Mutating a minibinder against a bacterial flavodoxin domain

A tyrosine on a loop, with two glutamates nearby, is the landmark of this site on a bacterial flavodoxin domain-containing protein. Around it lie more loops, a second tyrosine and a helix rich in acidic residues.

The target sequence: MTTIHILFGTESGNAEMAADDIAEALQGQGFDTDITELSEADTSSLAEMELAVFVTSTYGEGSLPETAEPFHHTLITELPDLSNLHYAAFGLGDSGYETFNNGIETLRAALDRLGAQQIGETAKHDAASGESVTDVASTWAQTLMSLIPA

The starting minibinder, 94 residues long: SRKDVARRIQKIIDDALDNGAEEDDVEEAIEDLRDILEENREFFGRSAKDFLAYVELLEEVKDDPEEAKIALNLLKREQDQGMPFNRELFEELR

Structure prediction before any mutation:
């Protein structure tokens, strides 16, 4: 069975918490998963992945968090061929800011340019909504099952 | 880990809110939040200054439960954003 690779970028831990919640939900549905912080991921491993879930928060004026920034920089300078990769995306942001969820959108733009194909729509947690990150992430992860190629 | 710290912070905030953000509960939350920062400094990095600024806001408004609720919710809301301390947002909501 194909492993679902969950890769996260976080500043203070909320996106890591979301990644953990997503992994638990997918494992509860029988999928094999692993979790990697984006700062520890490399592009050669990414190019060999078939199925990934990217989880990242938005920092400051719409940039990626510190643990995701070097990964994105590497993507846009090394330009790996990601045409084998399918991915789902979950972002954290705050609709009180014009840059709402720009972190995940920045990452998606690079992935798409490099040939990766998104499954479904980007999920976006809104800190202004008051909704629990865990509740949103776990509920969304349950919907991914119908989108994952058998 | 960062996720464990994030879960602990959310619990501290949620417990204070569930108790109505009364002054004694807010004072306890402030103490616990400062302890978490001291024990886990490596996970706060560039966010430590803004985290402390929100804790200082809680000190400022701890004797008014309605304002304390706003400050607690802002701290919860801004935790992963790394935004500079947003006093203007607090004033807008108070």

All structures and outcomes here are computed rather than measured, with each change in binding reflecting how a structure predictor rates that mutant's interface.

1. What do Arg7Trp and Ser47Gln do to the starting binder? Arg7, in helix 1, rests on the target's Met17 and forms salt bridges with its Asp20 and Asp21, while Ser47 grazes the target's Glu11, Ser12 and Tyr59. The pair is predicted to be harmless, but brings no gain and is dropped. Trp7 loses the bridges and Gln47 settles against the target's Glu11, so either the effects cancel or neither matters much.

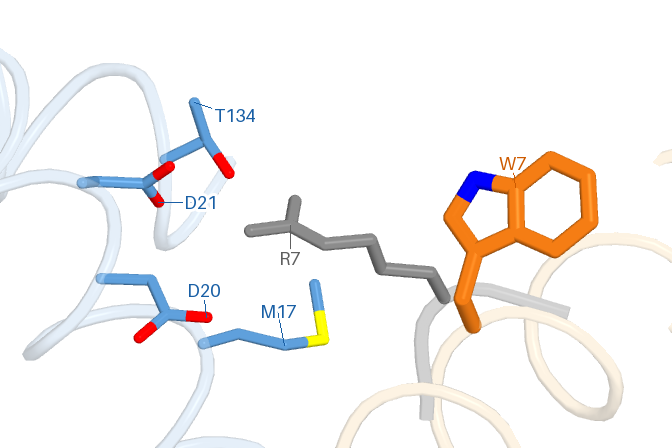
Arg7Trp beside target Met17, Asp20 and Asp21, with the old side chain gray, the new one orange and target residues blue. Here and below, any dashes link polar atoms that lie close in one sampled model; the text follows the consensus of the predictions, so the two can differ.

2. What about Gly82Ala with Leu89Ile? Gly82, in a binder loop, brushes the target's Tyr59, and Leu89, in helix 5, has no lasting contact. Computed binding stays about level, and the starting design stands. Ala82 meets the target's Glu11 and Tyr59 and makes a backbone hydrogen bond with its Gly60. The binder's Gln79 loses its bond to target Ser12, however, which may offset that.

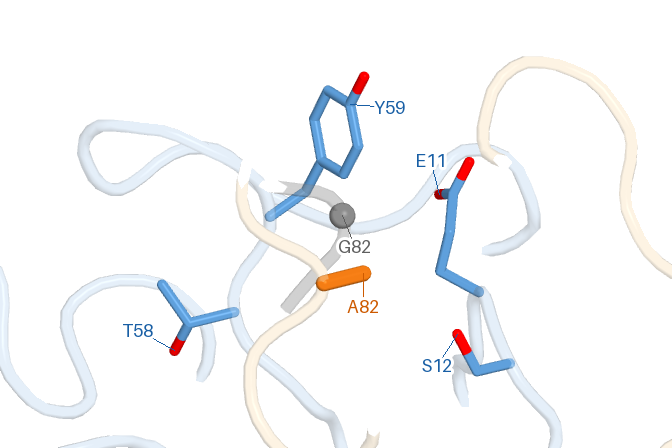
Gly82Ala near target Glu11 and Tyr59.

3. How does the binder take Arg46Lys and Arg77Glu? Arg46, in a loop, bridges to the target's Glu11 and hydrogen-bonds to its Tyr59; Arg77, in helix 4, bridges to target Asp94. This mutant is far less likely to bind, by the model, and cannot be placed reliably. Glutamate may repel Asp94, and lysine may fail to reproduce arginine's spread of hydrogen bonds, but the two effects cannot be separated.

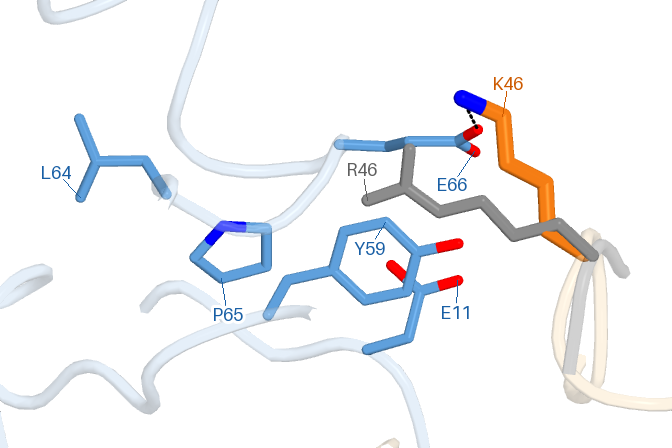
Arg46Lys near target Glu11, Tyr59 and Glu66.

4. What happens with Gly82Pro, at the glycine that skims the target's Tyr59? Predicted affinity is higher, and this becomes the best design so far. Pro82 makes the same contacts as alanine did, but the bond to target Ser12 survives, and the binder's Gln81 gains a hydrogen bond to target Gly60. Proline's ring restricts the backbone, so it probably holds the loop in a shape that fits.

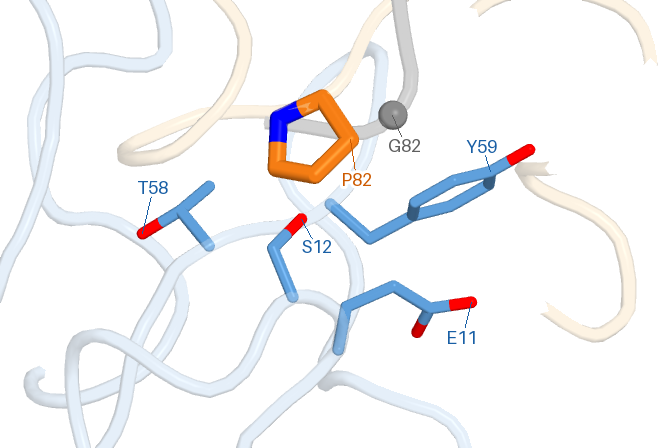
Gly82Pro near target Glu11, Thr58 and Tyr59.

5. Where do Ser1Asp, Arg77Met and Gln81Phe lead? Ser1 hardly reaches the target's Glu16, Arg77 pairs with its Asp94, and Gln81 hydrogen-bonds to its Thr99 and the backbone of its Gly60 and Asp94. Computed binding goes down sharply. No trustworthy complex emerges, though replacing a salt bridge and several hydrogen bonds with nonpolar side chains is a plausible cause.

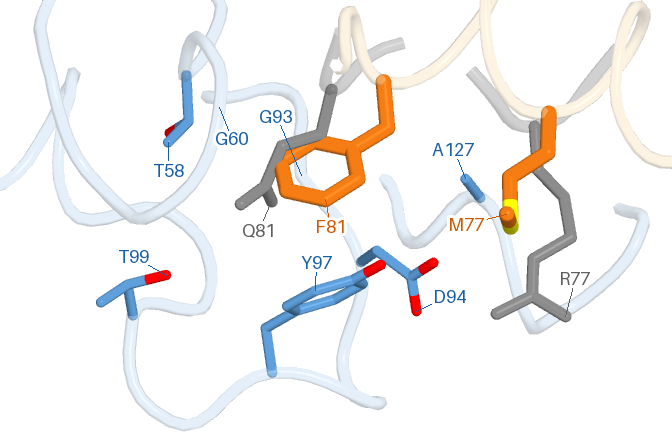
Gln81Phe and Arg77Met near target Gly60, Asp94 and Thr99.

6. What follows from Gln79Met, Asp80Ser and Leu89Arg? In helix 4, Gln79 bonds through its backbone to the target's Ser12 and Asp80 bonds to target Asn14; Leu89 just reaches target Tyr97. The mutant comes out ahead in the prediction, and all three mutations are kept. Arg89 bridges to target Asp94 and hydrogen-bonds to Tyr97, the Met79 backbone bonds to both Ser12 and Asn14, and Ser80 still holds Asn14. Removing a negative charge and adding a positive one likely suits this acidic surface, though no single mutation can claim the gain.

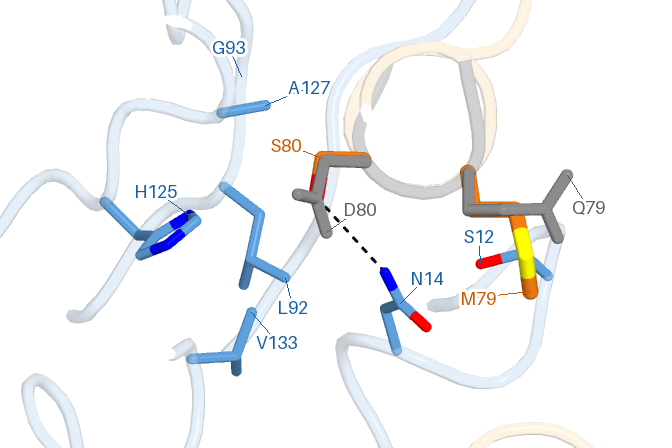
Asp80Ser and Gln79Met near target Ser12, Asn14 and Ala127.

7. How does Ala6Val fare, where helix 1 lies against the target's Gly13? It is predicted to be harmful. Val6 also reaches the target's Asn14 and Met17, but the binder's Lys3 loses a backbone hydrogen bond to target Glu16. The branched side chain may nudge the helix out of a close fit.

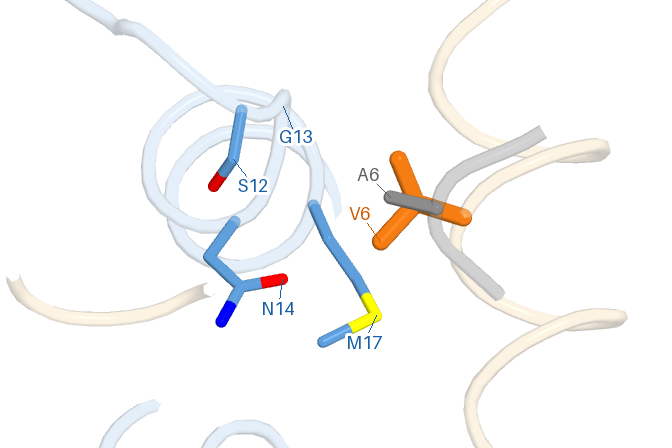
Ala6Val near target Gly13, Asn14 and Met17.

8. Does Phe43Tyr matter, at a helix 2 residue in glancing contact with the target's Glu11? Predicted affinity is essentially unchanged, and Phe43 stays. Tyrosine makes the same faint contact, so its hydroxyl apparently finds no useful partner.

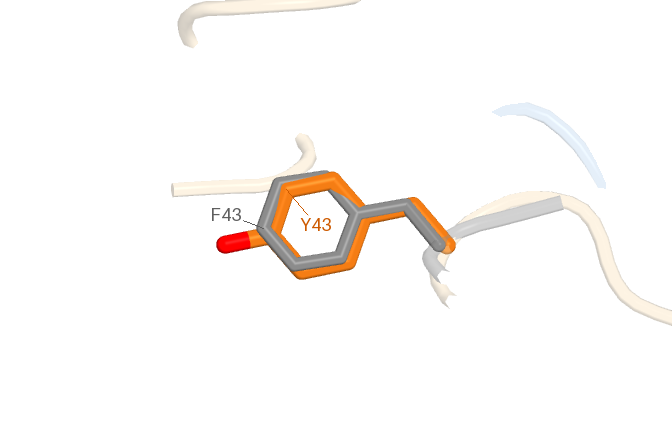
Phe43Tyr, with no target residue close enough to draw.

9. What comes of Gln81Asp with Met83Arg? Gln81 hydrogen-bonds to the target's Gly60, Asp94 and Thr99, and Met83, in the same loop, lies on target Gly60 and Tyr97. Computed binding goes up, making this the best design so far. Arg83 keeps the methionine's contacts and adds a hydrogen bond to the Gly60 backbone. Asp81 gives up the glutamine's bonds and sits near the like charge of Asp94. Perhaps the arginine outweighs that cost, but neither mutation is tried alone.

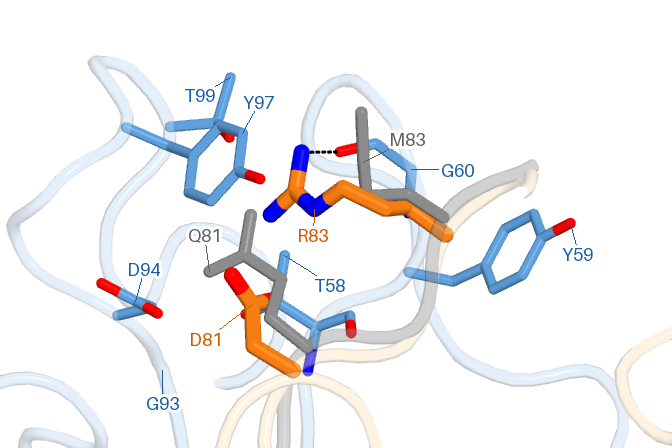
Gln81Asp and Met83Arg near target Gly60, Asp94 and Tyr97.

10. And Phe44Leu with Ser47Asn? Phe44, in helix 2, presses on the target's Ser12, and Ser47, in helix 3, now hydrogen-bonds to target Glu11. Predicted affinity is much lower. Asn47 keeps that bond, but Leu44 loses touch with the target, as does the binder's Phe51 with Ser12, and the binder's Arg2 loses its bridge to target Glu37. The aromatic ring may support the packing of this whole region, although Asn47 could share the blame.

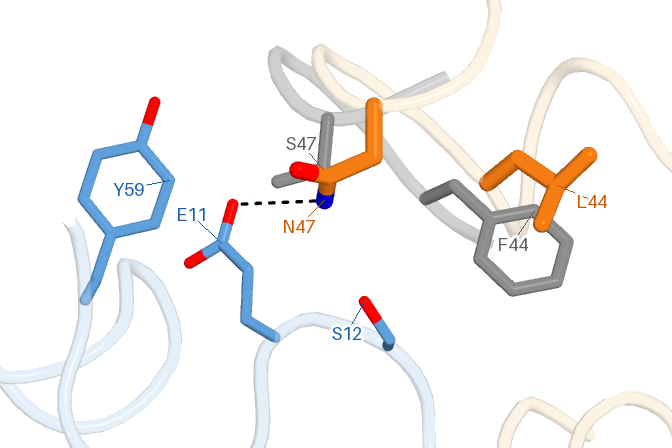
Ser47Asn and Phe44Leu near target Glu11, Ser12 and Tyr59.

11. What should we expect of Ile12Val, at a helix 1 position with no regular target contact? It comes out behind in the prediction. Valine makes no such contact either, so the interface does not explain the result; looser packing within the binder is one possibility.

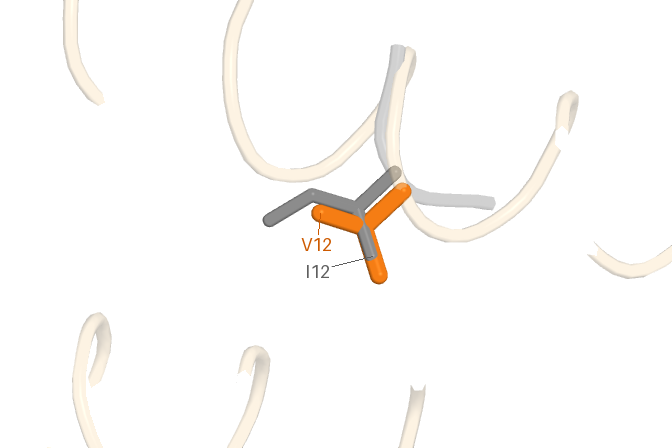
Ile12Val, with no target residue near enough to show.

12. How do Arg41Pro and Phe43Leu play out in helix 2? Arg41 stays clear of the target, and Phe43 only grazes its Glu11. The model finds this mutant less likely to bind. Neither new residue adds a contact, while the binder's Phe44 parts from target Ser12 and its Arg2 from target Thr10 and Gly13. Proline lacks the backbone hydrogen that helices rely on and may distort this one.

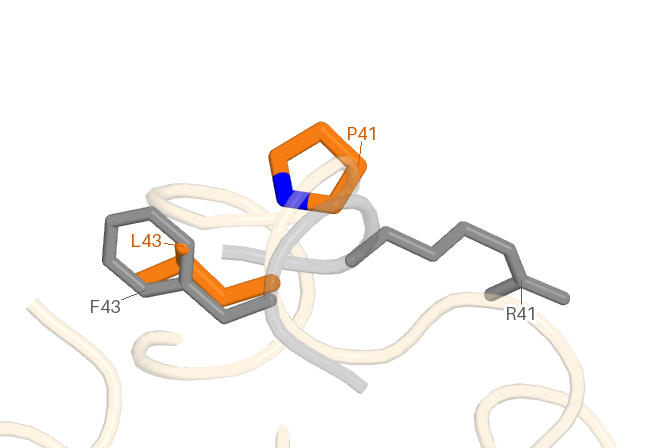
Phe43Leu and Arg41Pro, with no target residue within drawing range.

13. What is the effect of Ala6Asn, Gln10Met and Ser80Phe? Ala6 sits on the target's Gly13, Gln10 has no stable partner there, and Ser80 bonds to target Asn14. Together they are predicted to be harmful. Asn6 bonds to target Ser12 and Asn14, and Phe80 reaches target His125, Ala127 and Val133, but the serine's bond and both bridges from the binder's Arg7 disappear. The added bulk may shift the binder despite the new contacts.

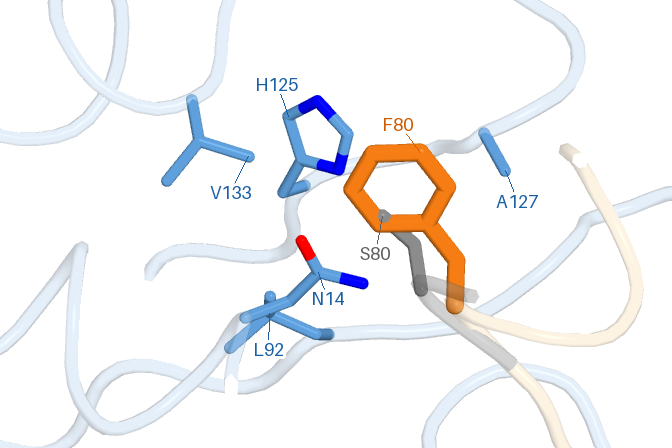
Ser80Phe near target Asn14, His125, Ala127 and Val133.

14. What if Phe43Leu comes with Arg34Lys? Arg34, also in helix 2, makes no consistent contact, and Phe43 skims the target's Glu11. Computed binding hardly moves, and the pair is not kept. Lys34 and Leu43 engage the target as little as their predecessors. Leucine thus seems tolerated, which points to proline as the trouble in mutant 12.

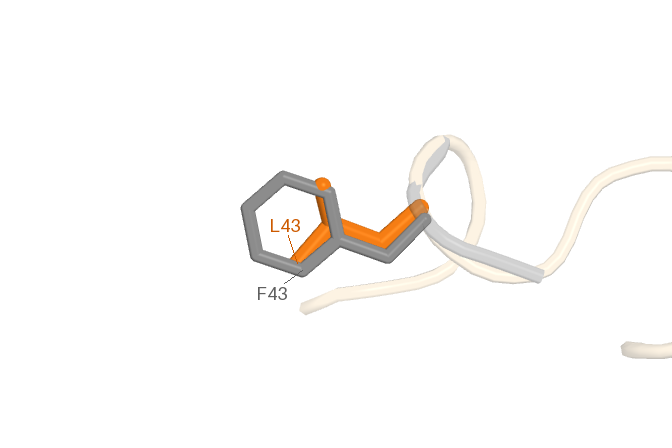
Phe43Leu, with no target residue close enough to appear.

15. What do Arg2Pro and Arg83Val bring? Arg2 lies against the target's Thr10 and Gly13 and bridges to its Glu37; Arg83 holds target Gly60 and Tyr97. The mutant falls far behind in the prediction, with no dependable placement on the target. Losing two positive anchors is a likely reason, and proline may also disturb helix 1.

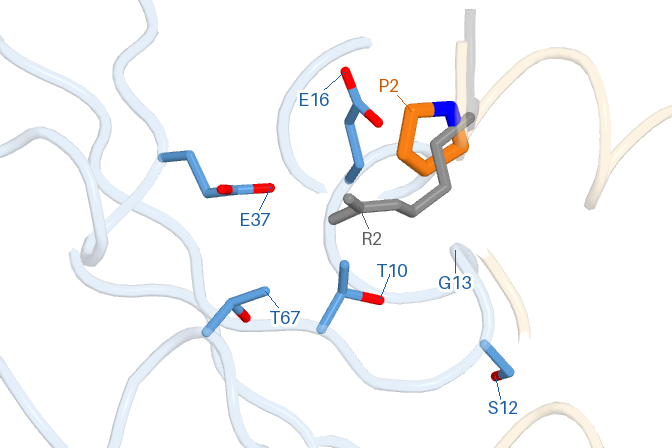
Arg2Pro near target Thr10, Gly13 and Glu37.

16. How about Arg46Met with Ser80Ile? Arg46 lies on the target's Tyr59 and now bridges to both its Glu11 and Glu66, while Ser80 bonds to target Asn14. Predicted affinity is far lower. Met46 makes no lasting contact, and Ile80 trades the hydrogen bond for packing against target Leu92, Ala127 and Val133. The lost salt bridges probably matter, though a bulky residue at position 80 also features in mutant 13.

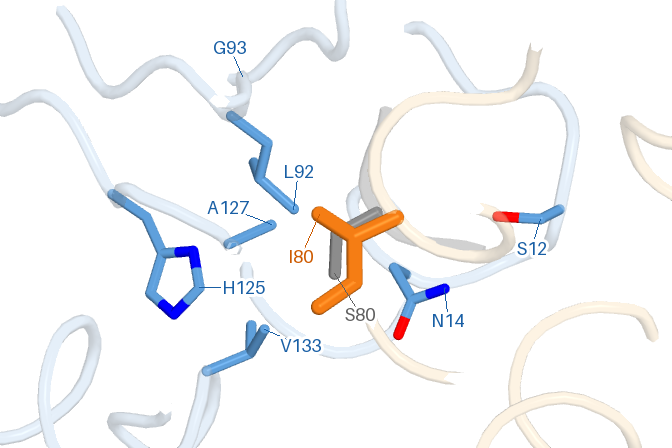
Ser80Ile near target Asn14, Leu92, Ala127 and Val133.

The best design overall is mutant 9, which carries Gln79Met, Asp80Ser, Gln81Asp, Gly82Pro, Met83Arg and Leu89Arg. Its interface is confidently modelled, and its predicted affinity is far higher than that of the starting design.

Its sequence: SRKDVARRIQKIIDDALDNGAEEDDVEEAIEDLRDILEENREFFGRSAKDFLAYVELLEEVKDDPEEAKIALNLLKREMSDPRPFNRERFEELR

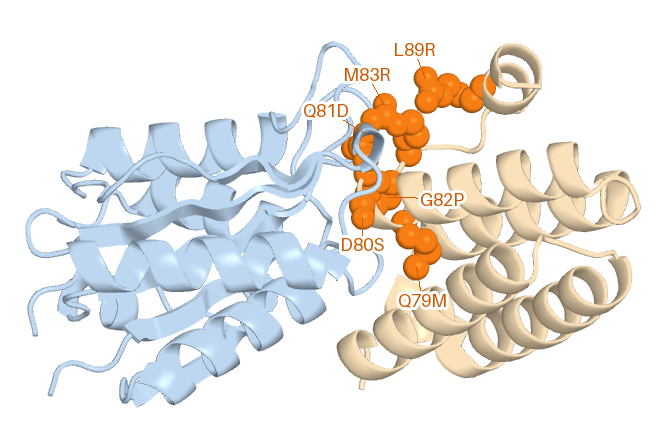
The final complex, with the target pale blue, the binder pale orange and side chains that differ from the start as orange spheres.

What, then, does this target want? The predictions favor arginines across its acidic face: binder Arg46 at target Glu11, Tyr59 and Glu66, Arg2 at target Glu37, Arg77 at target Asp94, and Arg83 and Arg89 beside target Tyr97. The evidence for each comes from combined mutations, and Arg7 appears more dispensable. The clearest single gain in predicted binding comes from a rigid proline at binder position 82, against target Tyr59.

The predictions also favor a small alanine at binder position 6, a small hydrogen-bonding residue at 80, phenylalanine at 44 and isoleucine at 12, while position 43 is permissive. They argue against removing the anchoring arginines, crowding the target's Gly13 and Asn14 with larger side chains, and placing proline within helix 2.